# A nanobody against an archaeal Pcc1-like subunit

Picture a tryptophan on a helix, its broad ring surrounded by greasy side chains, with charged ones nearby. That is the landmark of our site on the Pcc1-like subunit of the archaeal KEOPS complex.

Here is the target: MAGALEANSTIELTFRNFETARIVHDSLKPEELLPKGTRVEVKINLRKNNLSLDINAKDTAALRATINSFLRWVAVARDMTKV

And here is our starting nanobody: QVQLVESGGGLVQAGDSLRLSCAASGRTFSNYLMGWFRQALGKEREFVAVIIWVTGTTYYTDSVKGRFTISRDNAKNTVYLQMNSLKPEDTAVYYCARAEFGGPLSTPGGGAAIYWGQGTQVTVSS

The two are predicted to dock like this:
Amino acid sequence: MAGALEANSTIELTFRNFETARIVHDSLKPEELLPKGTRVEVKINLRKNNLSLDINAKDTAALRATINSFLRWVAVARDMTKV
Amino acid sequence: QVQLVESGGGLVQAGDSLRLSCAASGRTFSNYLMGWFRQALGKEREFVAVIIWVTGTTYYTDSVKGRFTISRDNAKNTVYLQMNSLKPEDTAVYYCARAEFGGPLSTPGGGAAIYWGQGTQVTVSS
């Protein structure tokens, strides 16, 4: 089995308050349950007001696309809670 | 494209209840946020309540906890805000909002967007 996830990144985001961080975390958490066959694995963790995204992708193009997509999601979810 | 139509606003007295509805047309997604925001005259728009559609988990701003309840009806693609024990401070234009995403891992590079309703006025007189 090749299973080669060959590019990785960790993204850490700090929020001003715990409630915003929790809402963002919970809105993204379902994405850990992605359909099989994707070329990306993600772990989404929350500690206090720090959100951590650990992303492993098959290559750097998939990694970059995934990072950009998650950051857009974070921005949208944050804007819903902070207007 | 998604359109959001709010209803249920009006003029009431302190202590009264109102129920706001927001019907979404167009499409279905498995993972999105819906919520209610409000903007009082001369103030910035503020978050009121949010529901995470796939899990049903809800969140409220502190000033409405215990008085407001957000809920959903999947069959009608509609979100509700039950507002009890209304206070004059709750007077505002209430906006429905929906945050959609194509799933960052299932549709890499997919966009995310917020759709807003036109707003419905809630006025609570003392």

Every structure, and every verdict on whether a change helps or hurts binding, comes from computation rather than measurement. Numbering runs sequentially along each chain, with no antibody scheme. Each design modifies the best so far, which we call the incumbent.

## Around the target's tryptophan

We begin in CDR3 with Phe101→Trp, where the phenylalanine rests against our landmark, the target's Trp73. When this change is applied, contact with the target should strengthen, and we have a new incumbent. The larger ring keeps Trp73 and also reaches the target's Ser27 and Leu28. It probably fills the space between the helices better, although the binder's Pro104 and Leu105 give up some contacts.

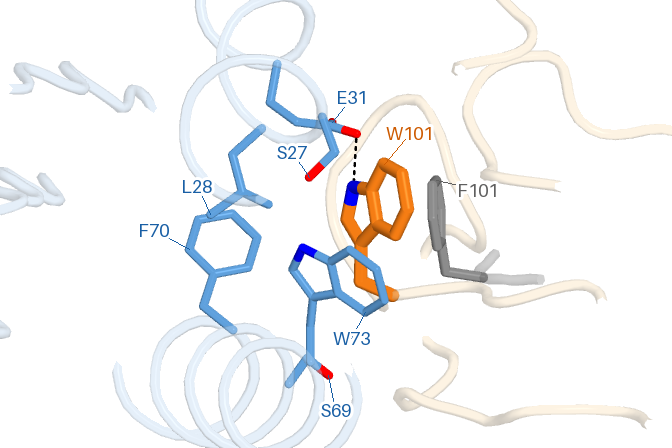
Phe101→Trp near the target's Ser27, Leu28 and Trp73, with the old side chain gray, the new one orange and target residues blue. Throughout, dashed lines are the polar contacts of just the one model drawn; the text follows the consensus of the predictions, so the two can differ.

Next comes Asn31→Ala/Leu33→Ser in CDR1. The asparagine hydrogen-bonds to the target's Glu31 and Ser27 backbone, while the leucine leans on its Trp73 and Met80. For this binder, the pair is predicted to hinder binding severely, so the incumbent stays. No reliable pose emerges. We have removed both hydrogen-bonding groups and hydrophobic bulk, and this design cannot apportion the blame.

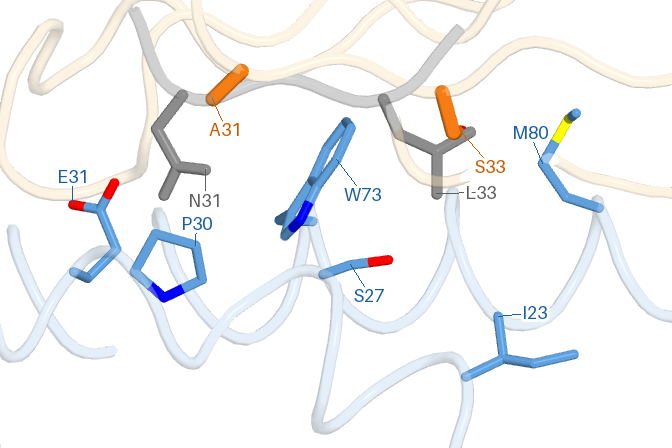
Asn31→Ala/Leu33→Ser, with the target's Ser27, Glu31, Trp73 and Met80.

## Along CDR3

Thr107→Leu alters a residue with no lasting hold on the target. Binding-wise, the variant is predicted to be improved, and it becomes the incumbent. The leucine makes no steady contact either, though the binder's Val50 now meets the target's Ile23. Any benefit is presumably indirect.

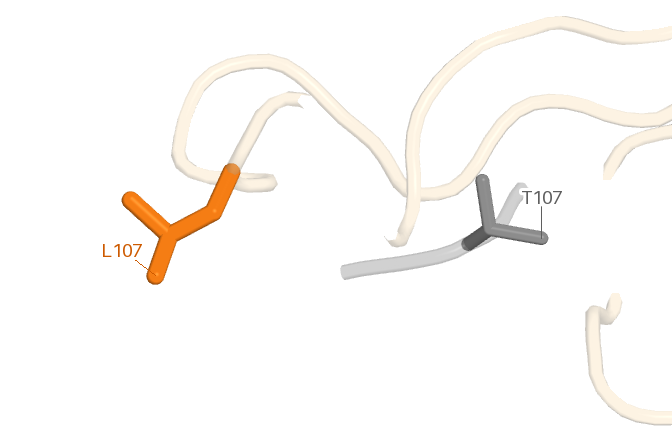
Thr107→Leu, with the old binder laid onto the new pose and no target residue near enough to draw.

Now take Ala112, which lies against the target's Arg72, Trp73 and Val76. Introduce Ala112→Pro and what you get is a decline in predicted binding, so we keep the alanine. Proline touches the same residues, but the binder's Val50 loses the target's Ile23 and its Ala97 loses Met80. Perhaps the stiffer backbone shifts how the nanobody sits.

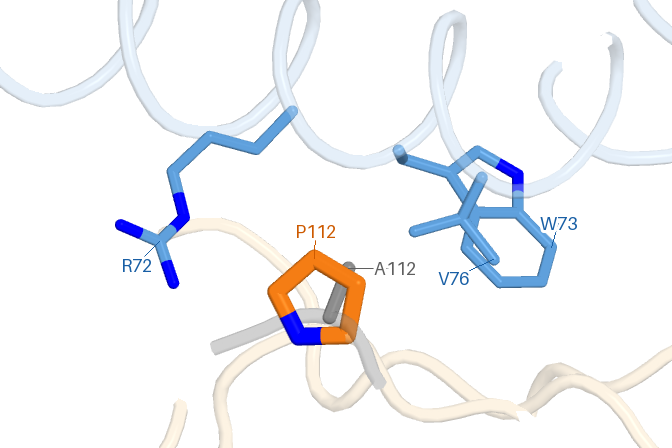
Ala112→Pro beside the target's Arg72, Trp73 and Val76.

The same change appears in Thr58→Pro/Glu100→Gly/Ala112→Pro/Ala113→Arg. Thr58 has no steady contact, while Glu100 and Ala113 only graze the target's Trp73 and Val76, respectively. What this set does, basically, is boost predicted binding, and all of it enters the incumbent. The contacts at these positions stay the same and offer no explanation. Since Pro112 alone fared worse, its companions evidently matter, though we cannot say which.

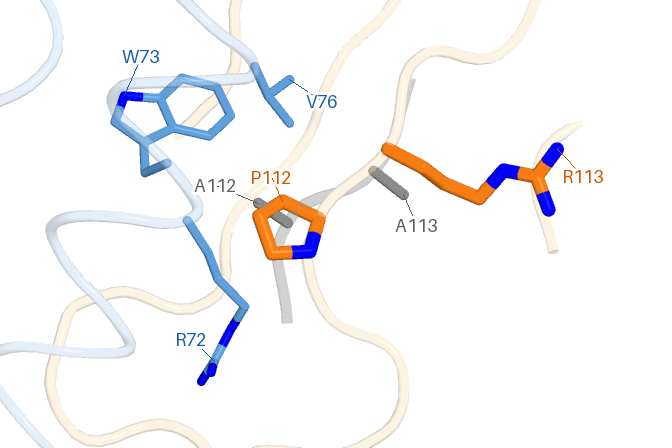
Ala112→Pro/Ala113→Arg, with the target's Arg72, Trp73 and Val76.

## The hydrophobic face and its polar rim

Consider Leu33→Val/Pro108→Lys/Arg113→His/Ile114→Ala. Leu33 touches the target's Ser27, Trp73, Ala77 and Met80, and Ile114 its Asp79 and Met80. Arg113 brushes its Val76, and Pro108 has no stable partner. The computed verdict is strongly destabilizing for binding, and the incumbent stands. There is no trustworthy pose to inspect, but shrinking both side chains around Met80 is a plausible cause.

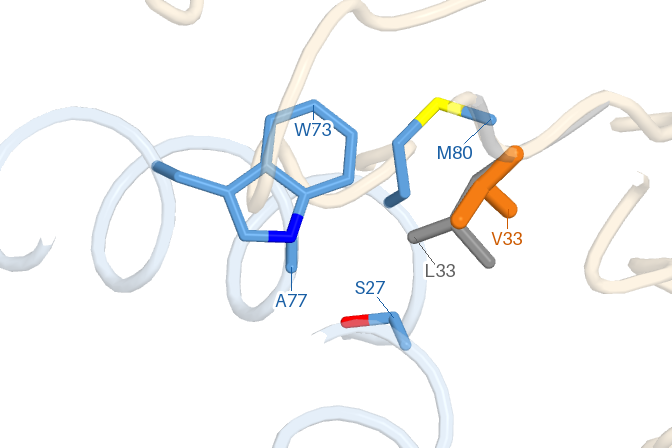
Leu33→Val, laid onto the earlier design's pose, with the target's Ser27, Trp73, Ala77 and Met80.

In Tyr32→His/Ala99→Val, the tyrosine skims the target's Trp73, and the alanine nestles against Trp73 and Met80. With these changes applied, binding should weaken sharply, so we set them aside. His32 now rests on Trp73 and Val99 adds the target's Val76, yet the binder's Asn31 loses its hydrogen bonds. Extra bulk at 99 may wedge the surfaces apart, though the histidine could also be responsible.

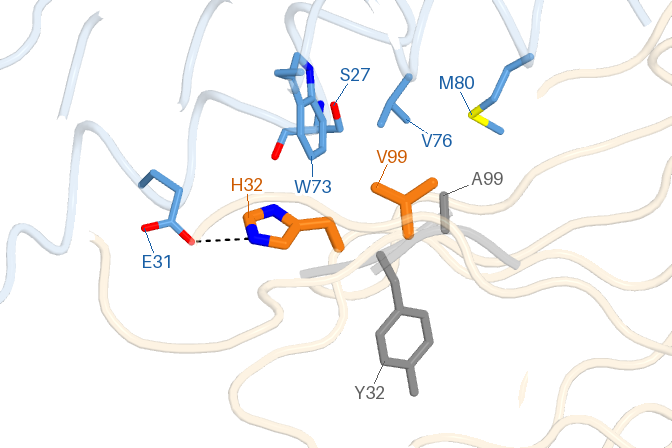
Tyr32→His/Ala99→Val near the target's Trp73, Val76 and Met80.

Then we have Asn31→Gln/Tyr59→Asn. Asn31 bonds to the target's Ser27 backbone and Glu31, while Tyr59, in CDR2, lies on its Arg22 and Ile23 and hydrogen-bonds to Asp26. For this binder, the pair is expected to hinder binding badly, and we drop it. No dependable pose is found. A longer amide may miss its partners, and asparagine lacks the reach and flat surface of tyrosine.

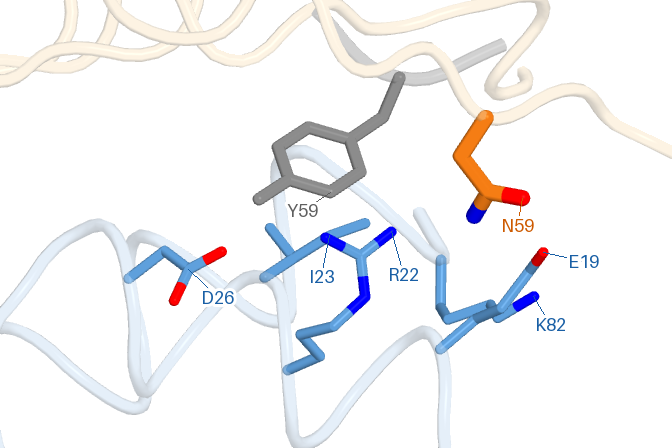
Tyr59→Asn, with the target's Arg22, Ile23 and Asp26.

Met34→Asp/Arg113→Thr changes residues that just brush the target's Met80 and Val76, respectively. Binding-wise, this variant is modelled as improved, and it takes over as incumbent. The new side chains are equally peripheral, so contacts do not explain the gain.

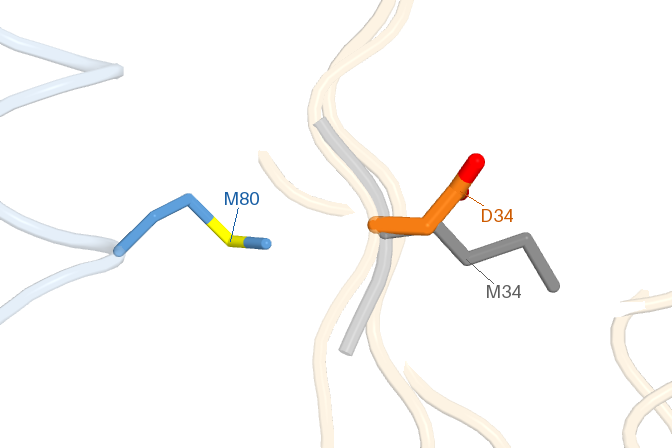
Met34→Asp, with the target's Met80.

## The CDR3 tip and its neighbors

In Ala99→Met/Pro104→Tyr, the alanine sits against the target's Trp73 and Met80, and the proline against its Glu31, Leu34 and Phe70. Introduce these and you get a steep decline in predicted binding, leaving the incumbent in place. Met99 adds the target's Val76 and Ala77, but the binder's Leu33 loses Trp73 and Ala77. Tyr104 trades the target's Leu34 and Phe70 for Pro35. Crowding at either position could be the cause.

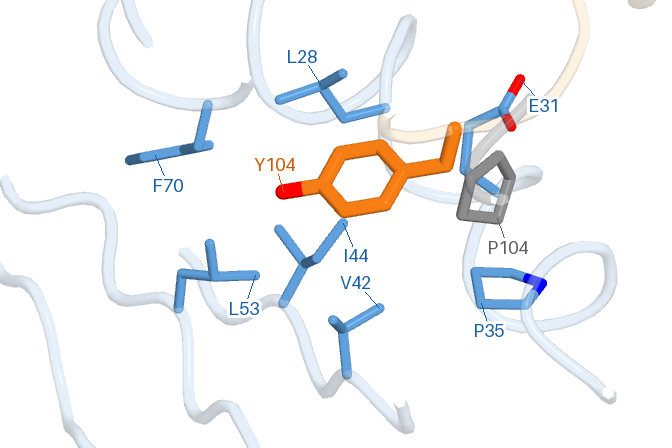
Pro104→Tyr, with the old binder laid onto the new pose, near the target's Glu31, Pro35 and Phe70.

Now Gly100→Tyr/Pro104→Leu/Leu105→Lys/Ile114→Val. Gly100 grazes the target's Trp73, and Pro104 meets its Glu31, Leu34 and Phe70. Leu105 covers its Leu34, Thr38 and Val40, and Ile114 its Val76, Asp79 and Met80. What this set does is greatly reduce predicted binding, and it goes no further. Tyr100 remains marginal and Leu104 finds new partners, but Lys105 hardly reaches the target and Val114 keeps only Val76. Lost hydrophobic contact probably contributes.

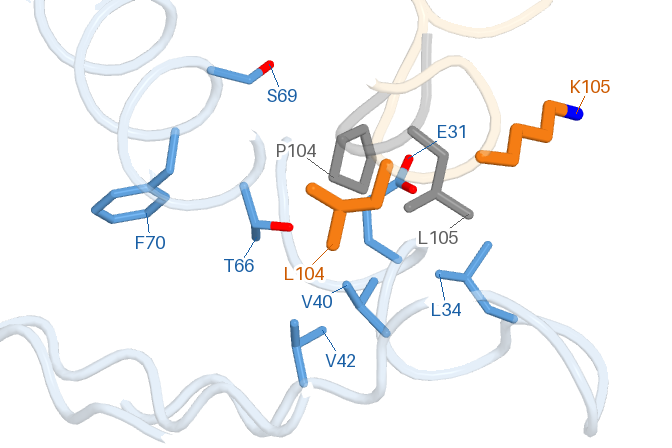
Pro104→Leu/Leu105→Lys, with the target's Glu31, Leu34, Val40 and Phe70.

## Across the three loops

Thr55→Gln/Arg98→Val alters residues in glancing contact with the target's Pro30 and Met80, respectively. The computed verdict is heavily destabilizing, so we retain the incumbent. Gln55 gains a hydrogen bond to the target's Asp26 backbone, Val98 stays marginal, and the binder's Ile114 loses the target's Asp79. That hardly explains so large a drop. Possibly Arg98 supports the shape of CDR3.

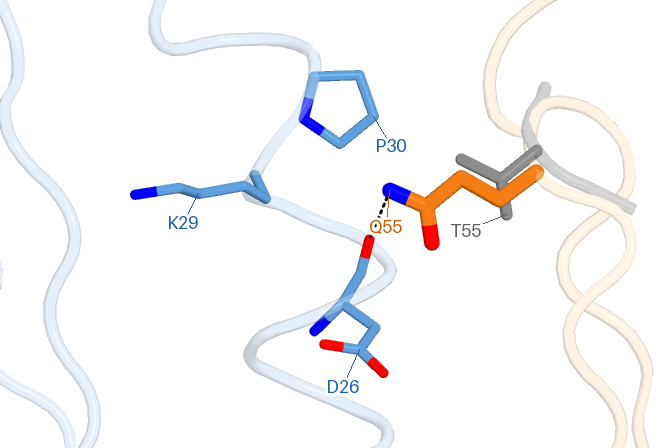
Thr55→Gln, with the target's Asp26, Lys29 and Pro30.

Here is Leu33→Ser on its own, at a leucine touching the target's Trp73, Ala77 and Met80. When it is applied, binding should weaken drastically, and we keep leucine. Again no credible pose appears, and this time a single change suffices. A small polar side chain likely leaves this greasy patch uncovered.

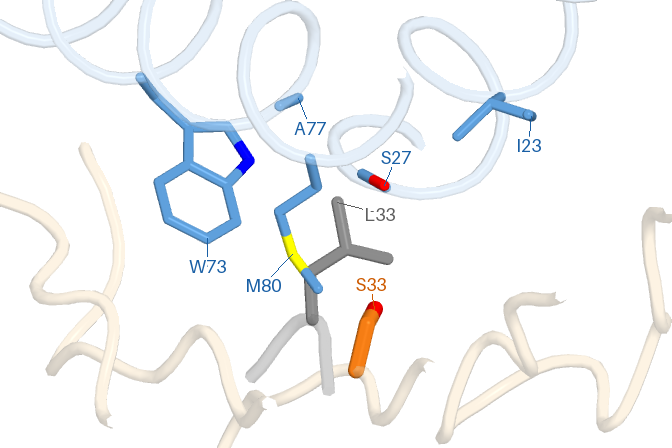
Leu33→Ser, with the target's Trp73, Ala77 and Met80.

Tyr59→Phe removes just the hydroxyl from a residue that contacts the target's Ile23 and hydrogen-bonds to Asp26. For this binder, it hinders predicted binding, so tyrosine stays. The ring still lies on the target's Ile23 and touches Arg22, but Asp26 is lost, suggesting that the hydrogen bond is worth having.

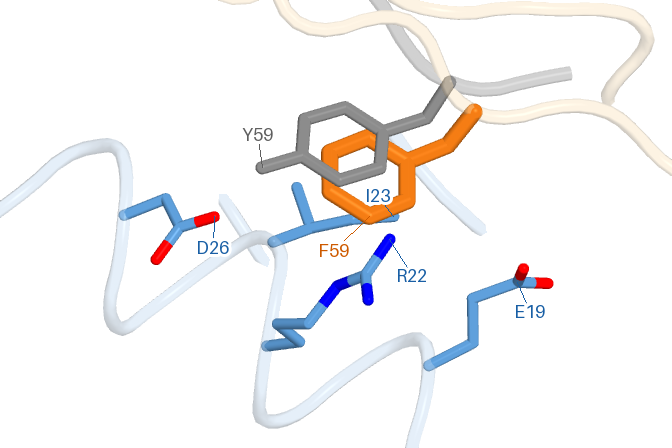
Tyr59→Phe beside the target's Arg22, Ile23 and Asp26.

Asp34→Met restores the original residue where aspartate only skims the target's Met80. Binding-wise, the variant is predicted to be badly impaired, and aspartate remains. Methionine skims Met80 too, so this isolated preference has no explanation in the contacts. The position usually faces a nanobody's core, so the effect may be indirect and deserves caution.

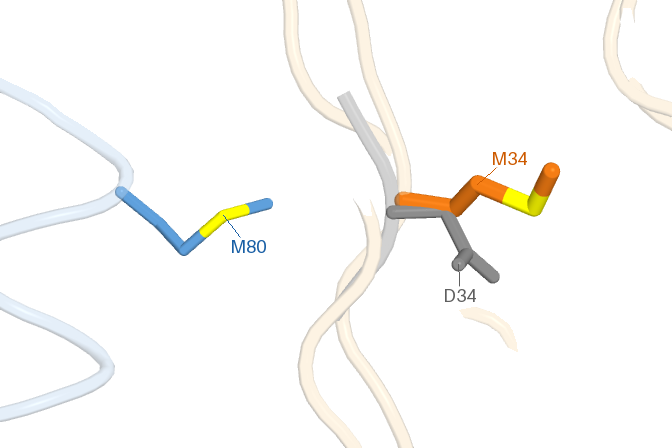
Asp34→Met, with the target's Met80.

With Trp101→Gly, we remove a ring that now touches the target's Leu28, Glu31, Ser69, Phe70 and Trp73 and hydrogen-bonds to Ser69. Introduce it and predicted binding declines, so the incumbent holds. Glycine only grazes Trp73, and the binder's Asn31 loses its bond to the target's Glu31. As with phenylalanine, less bulk seems to fill this space less well.

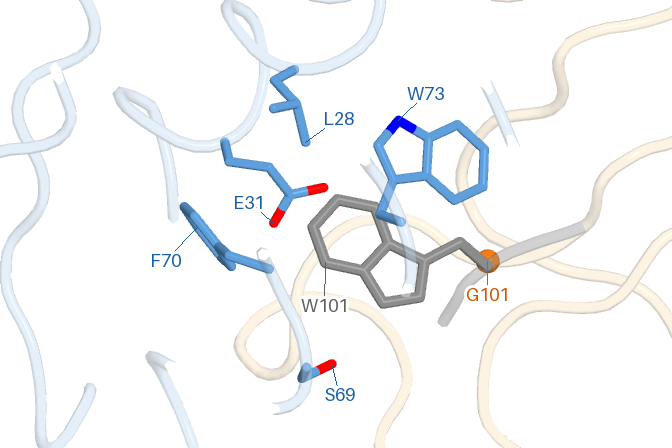
Trp101→Gly amid the target's Leu28, Glu31, Ser69, Phe70 and Trp73.

## The whole interface

Our best design is the incumbent established by Met34→Asp/Arg113→Thr. It also carries Thr58→Pro/Glu100→Gly/Phe101→Trp/Thr107→Leu/Ala112→Pro. It is predicted to bind far better than the start, with moderate confidence in the modelled interface.

Its sequence is: QVQLVESGGGLVQAGDSLRLSCAASGRTFSNYLDGWFRQALGKEREFVAVIIWVTGTPYYTDSVKGRFTISRDNAKNTVYLQMNSLKPEDTAVYYCARAGWGGPLSLPGGGPTIYWGQGTQVTVSS

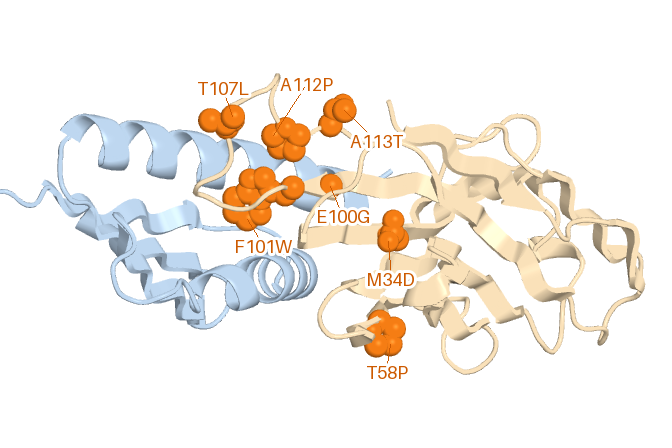
The final complex, with the target pale blue, the binder pale orange and side chains that differ from the start as orange spheres.

So what does this target want? The predictions favor hydrophobic cover for its Trp73, Ala77 and Met80, with leucine at binder position 33 and a large aromatic, tryptophan, at 101. At the rim, they favor Tyr59 with its hydroxyl toward the target's Asp26. They also prefer aspartate to methionine at binder position 34, for unclear reasons.

On weaker evidence, from combined changes, they favor keeping the binder's hydrogen-bonding Asn31, small Ala99, compact Pro104, hydrophobic Leu105 and Ile114, and Arg98. They argue against trimming the hydrophobic anchors, making them polar, or adding bulk where the fit is already close. A new contact can come at the cost of those the binder already has.